# Nanobody variants against a Pseudomonas DUF3509 domain-containing protein

The target was a DUF3509 domain-containing protein from Pseudomonas.

Target sequence: MSTPLSADAASKILVDAFQPLGCVVSSGADGHDLALGVVDAQGKTLYTEEQLGEADYADPLRLAGYIGTVRSELESRGQTLDSWQMPFITDPDALPPPVFN

Starting nanobody, numbered sequentially: EVQLVESGGGVVQPGGSLRLSCAASGFWSKDPVMYWYRQAAGIERELIASIFGNLQLRYVDSVKGRFTISRDNSENTMYLQMNSLRAEDTGLYYCAADDRPGWFYDNDDDFLYWGQGTLVTVSS

Folding the sequences together gives this model.
Amino acid sequence: MSTPLSADAASKILVDAFQPLGCVVSSGADGHDLALGVVDAQGKTLYTEEQLGEADYADPLRLAGYIGTVRSELESRGQTLDSWQMPFITDPDALPPPVFN
Amino acid sequence: EVQLVESGGGVVQPGGSLRLSCAASGFWSKDPVMYWYRQAAGIERELIASIFGNLQLRYVDSVKGRFTISRDNSENTMYLQMNSLRAEDTGLYYCAADDRPGWFYDNDDDFLYWGQGTLVTVSS
């Protein structure tokens, strides 16, 4: 049994999930949805998601699956990503700080 | 087809401010990724900021804290608010857009659309 992730906790996980690529995450204006963009070292955009809903990010298993899918597609398009695993979460406030551009 | 028209360039003293606009139309995508580039004489164009919807994706370090990219989705207009301008900010400023269908973008620049540029001169 897992505690649902807040938008803030999910954002922190997402920001770190695509290293060494940059990832920027924000909340949508009309609710709990997240928007994100993944950029390369030159600042060019590689991937965008306008609306990642709470059903997809609040469940740690769903979020990990989403991240894994995006990572696989980026790698198939020629990107090299650092190893990543879904963090073990007993305290969402213990997550690493987000990386901002 | 995509059309991008910049405006707002001009001559300003160091420490001054300008606001650039990019009027955009003709996109296939609902939310294309949009960029500001600049080019000083004799130098390759430099990506300085990018935006996806209202999510500011990137600023180059030399402009962080001084420039703000924004977008008015209802009018398809992107802005660059430039504050605390310095002589090294002088150059041609271009808006650009990456209007590919789908969520994944290649690093290939073949799908970038460019405006004509607007000149910014910062002189004492």

Every structure and binding outcome described here came from computation rather than experiment.

## Round 1: lysine in place of Trp103

In the binder's CDR3, Trp103 lay against target Tyr47 and Glu49 and shared a backbone hydrogen bond with target Thr48. After the mutation, the binder was predicted to bind far more tightly.

Lysine kept those contacts and added a salt bridge to target Glu49, which probably outweighed the loss of one between binder Lys30 and target Glu50. This variant became the baseline.

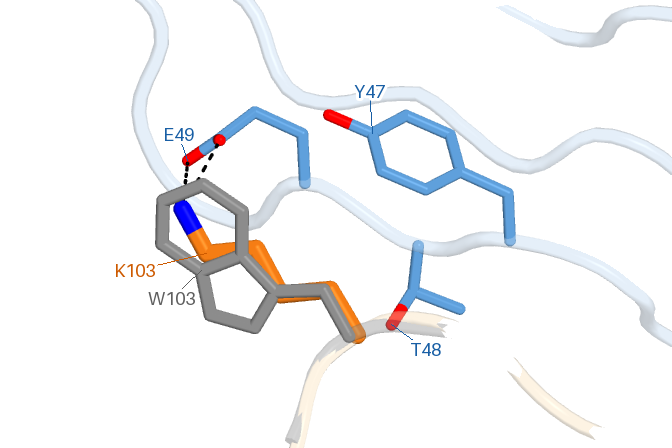
Lysine (orange) in place of Trp103 (gray), with target Tyr47, Thr48 and Glu49 (blue). These views use one predicted model apiece and draw its polar contacts as dashes; the discussion ignores those that don't recur across predictions.

## Round 2: phenylalanine in place of Tyr35, asparagine in place of Phe52, valine in place of Leu57

Tyr35 in CDR1 touched target Lys44 and hydrogen-bonded to Thr45. In CDR2, Phe52 covered target Thr48, Glu49 and Glu50, while Leu57 met target Gly37, Val39 and Thr45. There was reason to expect that these mutations made binding much weaker.

No reliable pose emerged. Removing a hydroxyl and shrinking two nonpolar side chains may each have contributed.

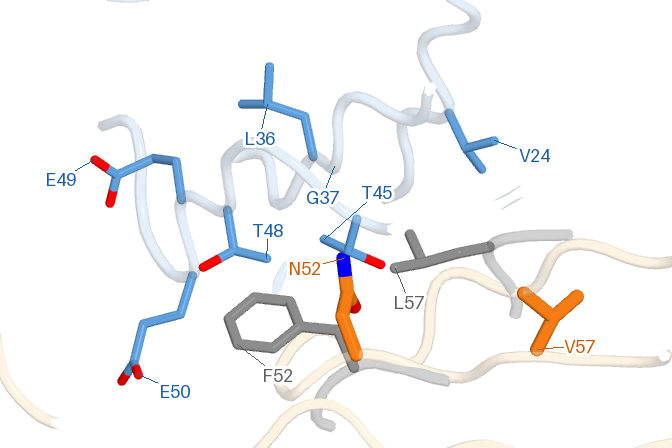
Binder Val57 and Asn52, overlaid on the baseline pose near target Gly37, Thr45 and Glu50.

## Round 3: serine in place of Arg58

Arg58 in CDR2 rested against Gly43 in a target loop. With serine there, the binder's predicted hold tightened.

Serine kept the contact and added a hydrogen bond to the glycine's backbone, a plausible source of the gain. Ser58 joined Lys103 in the baseline.

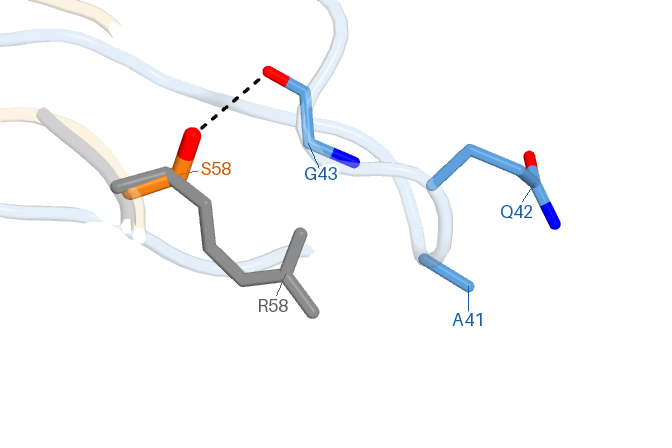
Serine in place of Arg58, beside target Ala41, Gln42 and Gly43.

## Round 4: threonine in place of Lys103

Binder Lys103 contacted target Tyr47 and Thr48 and paired its charge with Glu49. Against the baseline, the threonine variant was predicted to bind worse.

Threonine retained the packing against target Tyr47 and the backbone bond to Thr48 but lost Glu49, suggesting that lysine's reach and charge mattered.

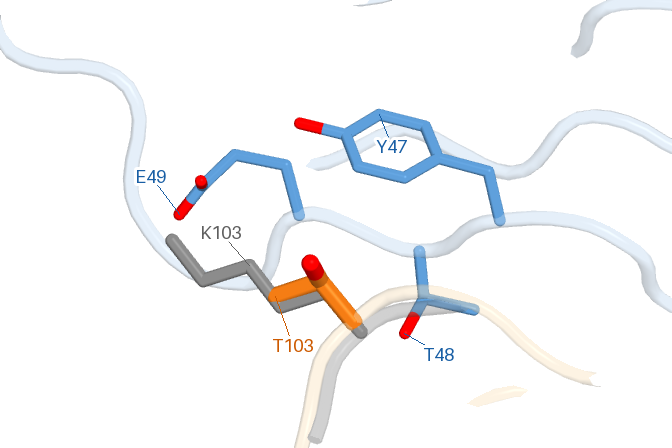
Threonine in place of Lys103, with target Tyr47, Thr48 and Glu49.

## Round 5: tyrosine in place of Phe52, histidine in place of Phe104, leucine in place of Tyr105

Binder Phe52 covered target Thr48 through Glu50. In CDR3, Phe104 nestled between target Tyr47 and helical Val70, Glu73, Leu74 and Arg77, while Tyr105 lay along target Thr45, Leu46 and Thr48, pairing backbones with Leu46. Once the mutations were introduced, the modelled interaction weakened greatly.

The binder adopted a different pose, with Tyr52 on target Gly68, Thr69 and Ser72, His104 on target Asp56, and Leu105 grazing target Gln51. Disrupted CDR3 packing was a possible cause, although no mutation was isolated.

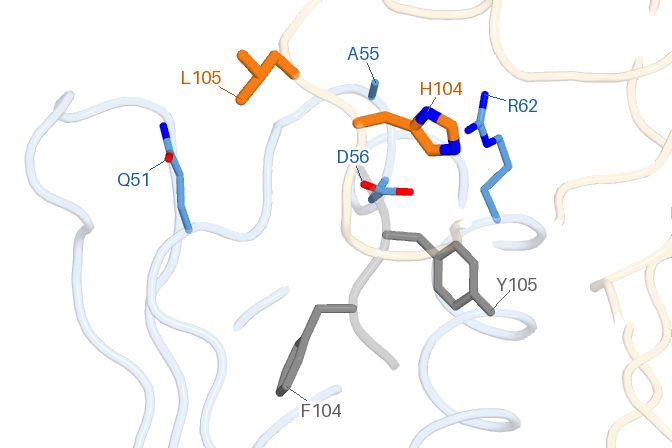
Binder His104 and Leu105 near target Gln51 and Asp56, with the baseline binder overlaid on the variant's pose.

## Round 6: serine in place of Phe52, arginine in place of Lys103, valine in place of Phe104

Binder Phe52 and Lys103 both met target Glu49, and binder Phe104 spanned target Tyr47 and the helix. After these mutations, the binder was expected to bind far more loosely.

It could not be placed with confidence. Arginine preserved the positive charge, so losing both aromatic rings seemed the likelier explanation.

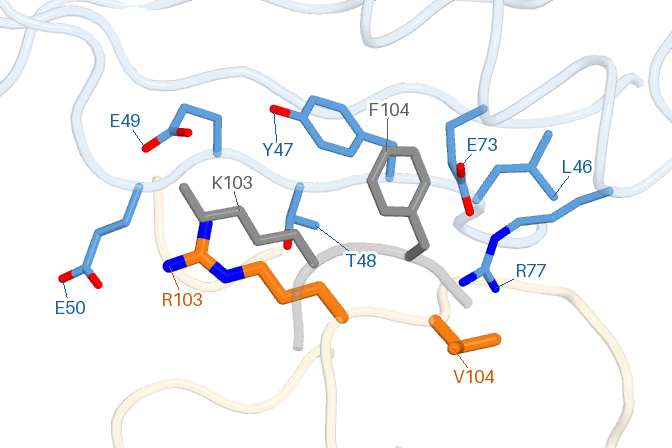
Binder Val104 and Arg103, overlaid on the baseline pose near target Tyr47, Glu49 and Arg77.

## Round 7: tyrosine in place of Leu55

Leu55 in CDR2 sat against the target's strand residues Val24 and Leu36. There was reason to expect much weaker binding with tyrosine.

The ring left both residues for target Ser26 and Ala35, and a hydrogen bond formed to the backbone of target Ser27. That bond apparently could not repay the lost hydrophobic packing.

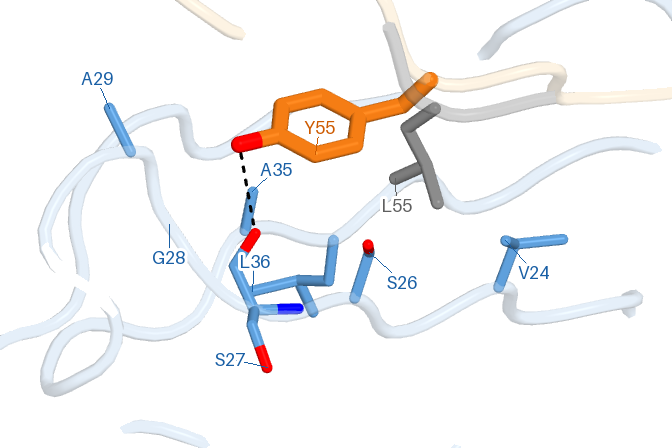
Tyrosine in place of Leu55, with target Val24, Ser26, Ser27, Ala35 and Leu36.

## Round 8: leucine in place of Val33, asparagine in place of Leu57, tyrosine in place of Phe104

Val33 in CDR1 touched target Thr45, binder Leu57 met target Gly37, Val39 and Thr45, and binder Phe104 faced the target helix. With these mutations, the predicted hold loosened sharply.

No dependable pose was found. Adding polar groups at largely nonpolar contacts may have been costly, as may the extra bulk at binder position 33.

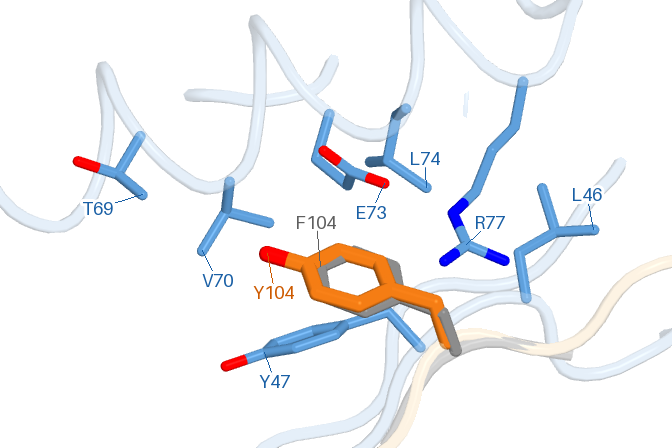
Tyrosine in place of Phe104, with target Tyr47, Val70, Glu73, Leu74 and Arg77.

## Round 9: phenylalanine in place of Leu55, isoleucine in place of Leu57, arginine in place of Asp109

The two binder leucines lay on the target's strands, and Asp109 in CDR3 formed a salt bridge with target Lys44. Relative to the baseline, computed binding was far worse.

The pose was uncertain. Arginine may have repelled target Lys44, and the ring or the beta-branched isoleucine may have fitted poorly.

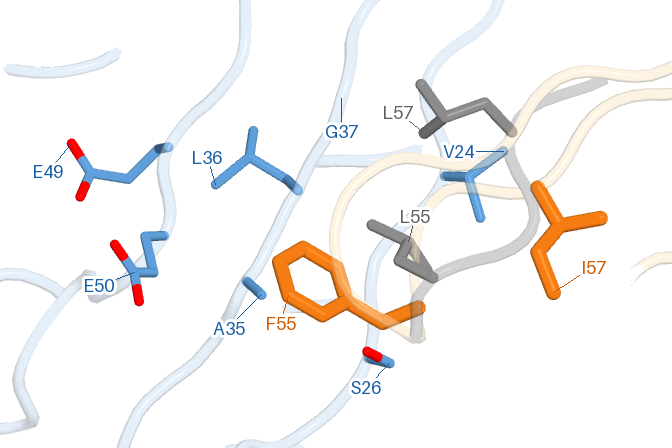
Binder Phe55 and Ile57, overlaid on the baseline pose near target Val24, Leu36 and Gly37.

## Round 10: methionine in place of Leu55, tyrosine in place of Ser58, aspartate in place of Asn107

Binder Leu55 touched target Val24 and Leu36, and binder Ser58 bonded to target Gly43. Asn107 in CDR3 hydrogen-bonded to target Asp40 and leaned on Lys44. Once the mutations were introduced, the predicted interaction strengthened.

Methionine stretched across target Val24, Val25, Ser26, Ala35 and Leu36. Tyrosine covered target Gln42 and Gly43, and aspartate formed a salt bridge with target Lys44. Elsewhere, binder Tyr105 gained a hydrogen bond to target Thr48, while binder Val33 and Tyr35 lost some contact. Broader packing and charge pairing may both have helped, and all three mutations entered the baseline together.

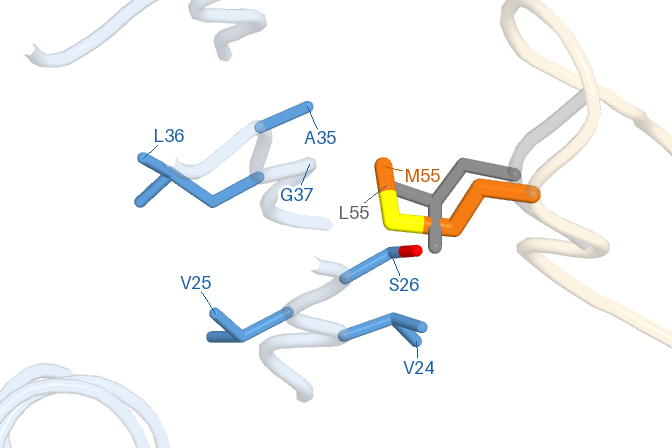
Methionine in place of Leu55, with target Val24, Val25, Ser26, Ala35 and Leu36.

## Round 11: tryptophan in place of Met55

Binder Met55 spanned the target strands bearing Val24 and Leu36. After the mutation, the binder was predicted to bind much more loosely.

Tryptophan lost target Val24, Val25 and Leu36, lying on Ser26, Gly28, Ala35 and Glu50. Binder Asp107 lost its salt bridge, though binder Asp106 gained one with target Arg77. Like tyrosine, this rigid ring seemed unable to settle where an aliphatic chain could.

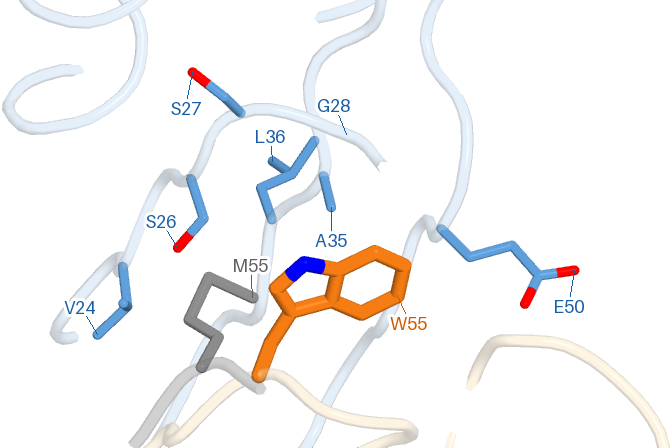
Tryptophan in place of Met55, with target Val24, Ser26, Gly28, Ala35 and Glu50.

## Round 12: arginine in place of Lys30

Lys30 in CDR1 only brushed target Thr48. There was reason to expect that arginine made binding neither stronger nor weaker.

It gained a hydrogen bond to target Thr48 and a salt bridge to Glu50, so the contacts did not explain the tie. The baseline kept lysine.

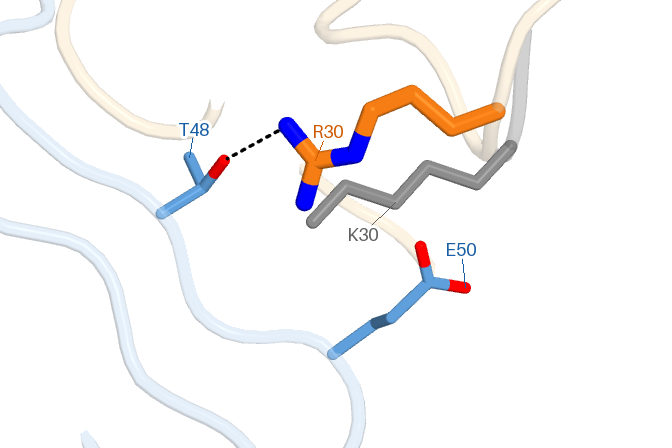
Arginine in place of Lys30, with target Thr48 and Glu50.

## Round 13: threonine in place of Lys30 and Tyr35, asparagine in place of Tyr105

Binder Lys30 grazed target Thr48, binder Tyr35 hydrogen-bonded to target Thr45, and binder Tyr105 ran along target Thr45 through Thr48. With these mutations, the modelled hold loosened greatly.

Neither threonine made lasting contact. Asparagine kept the backbone pairing with target Leu46 and bonded to the backbone of Thr45, but lost Tyr47 and Thr48. The shorter side chains probably lacked the tyrosines' reach.

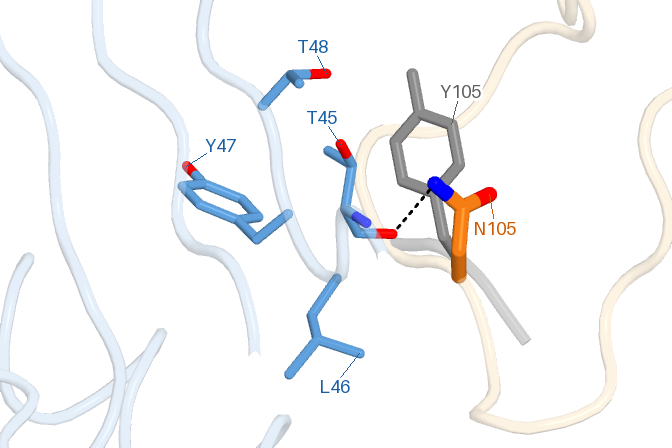
Asparagine in place of Tyr105, with target Thr45, Leu46, Tyr47 and Thr48.

## Round 14: arginine in place of Phe52

Binder Phe52 lay across target Thr48, Glu49 and Glu50. Compared with the baseline, predicted binding was far worse.

Arginine scarcely reached target Glu50. The pose shifted, and binder Met55 and Leu57 lost contacts with target valines. Despite the nearby acidic residues, this site appeared to need hydrophobic packing more than positive charge.

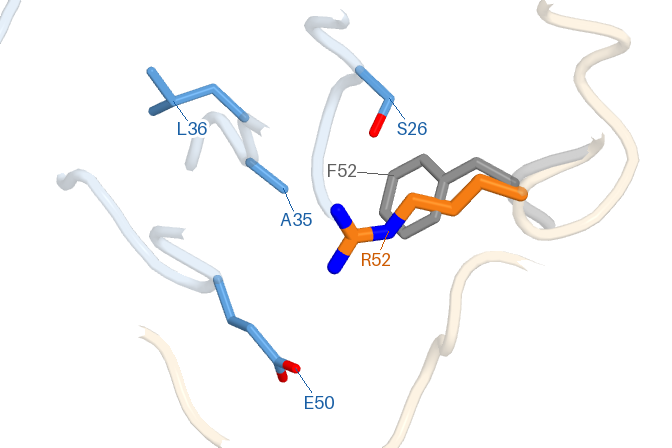
Arginine in place of Phe52 near target Leu36 and Glu50, with the baseline binder overlaid on the variant's pose.

## Round 15: glutamine in place of Val33, tyrosine in place of Phe52, serine in place of Tyr58

Binder Val33 skimmed target Thr45 and Thr48, binder Phe52 covered target Thr48 through Glu50, and binder Tyr58 met target Gln42 and Gly43. Once the mutations were introduced, the computed interaction weakened severely.

No trustworthy pose resulted. The longer, polar glutamine may have crowded the interface, but its effect was not isolated.

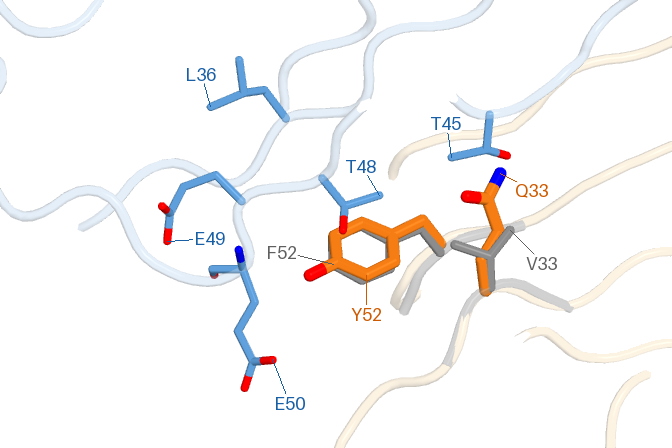
Binder Tyr52 and Gln33, overlaid on the baseline pose near target Thr45, Thr48 and Glu50.

## Round 16: tyrosine in place of Asp107

Binder Asp107 formed a salt bridge with target Lys44. After the mutation, the binder was expected to bind more loosely.

Tyrosine rested against the lysine but could not complement its charge. Contacts gained elsewhere, including a salt bridge from binder Asp106 to target Arg77, apparently did not compensate.

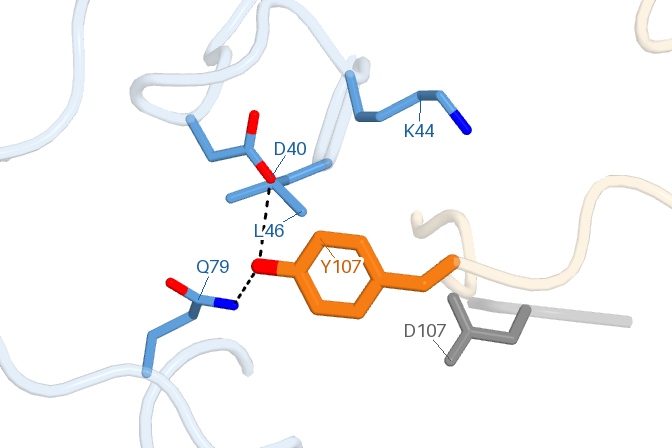
Tyrosine in place of Asp107, with target Asp40, Lys44 and Leu46.

## Round 17: leucine in place of Phe52

The binder's phenyl ring contacted target Thr48, Glu49 and Glu50. There was reason to expect about the same binding with leucine.

Leucine still met target Thr48 and Glu50, although binder Leu57 lost target Val24 and Val39. A smaller hydrophobic side chain seemed sufficient, but the baseline kept phenylalanine.

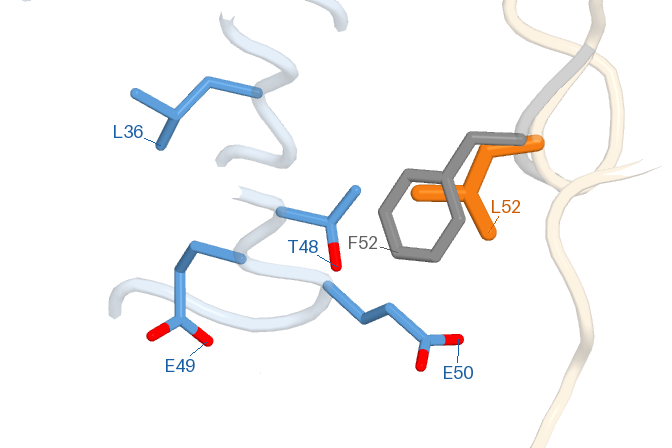
Leucine in place of Phe52, with target Thr48, Glu49 and Glu50.

## Round 18: tyrosine in place of Phe52

Binder Phe52 again started against target Thr48 through Glu50. With tyrosine, the predicted hold was essentially unchanged.

The ring kept its packing, and a new hydrogen bond to the backbone of target Glu50 brought no evident benefit, so the baseline stood. This tolerance suggested that the losses in rounds 5 and 15 involved the accompanying mutations.

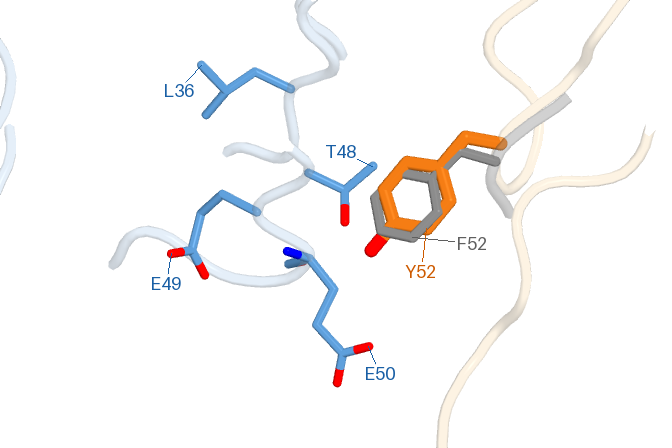
Tyrosine in place of Phe52, with target Thr48, Glu49 and Glu50.

## What the predictions favored

The best design, from round 10, carried Met55, Tyr58, Lys103 and Asp107. Its interface was confidently modelled, and it was predicted to bind far better than the starting nanobody.

Final sequence: EVQLVESGGGVVQPGGSLRLSCAASGFWSKDPVMYWYRQAAGIERELIASIFGNMQLYYVDSVKGRFTISRDNSENTMYLQMNSLRAEDTGLYYCAADDRPGKFYDDDDDFLYWGQGTLVTVSS

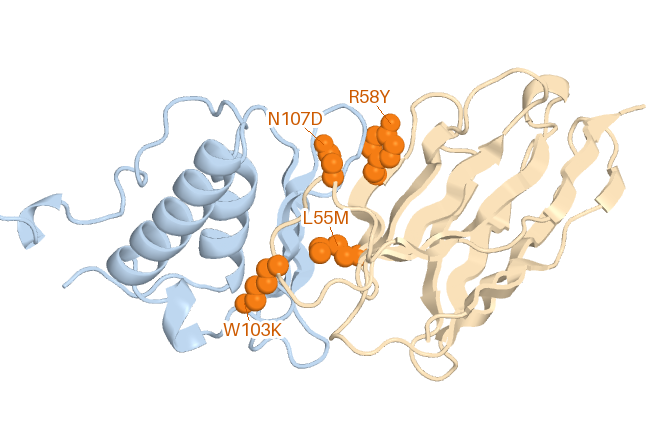
The whole final complex, with the target pale blue, the binder pale orange and side chains that differ from the start as orange spheres.

The predictions favored a CDR3 that paired its backbone with target Leu46 and Thr48 and offered complementary charges on either side: Lys103 for target Glu49, and Asp107 for target Lys44. Between them, binder Phe104 packed against the target helix and Tyr105 along the strand. These rings, like binder Tyr35 and Leu57, seemed worth keeping, although they were changed only in combinations.

In CDR2, the predictions favored hydrophobic bulk at position 52 (phenylalanine, leucine or tyrosine), a flexible nonpolar chain at 55 (methionine or leucine), and an uncharged residue at 58 (serine or tyrosine). They argued against arginine at binder position 52, aromatic rings at 55, and removing the charge at 103 or 107.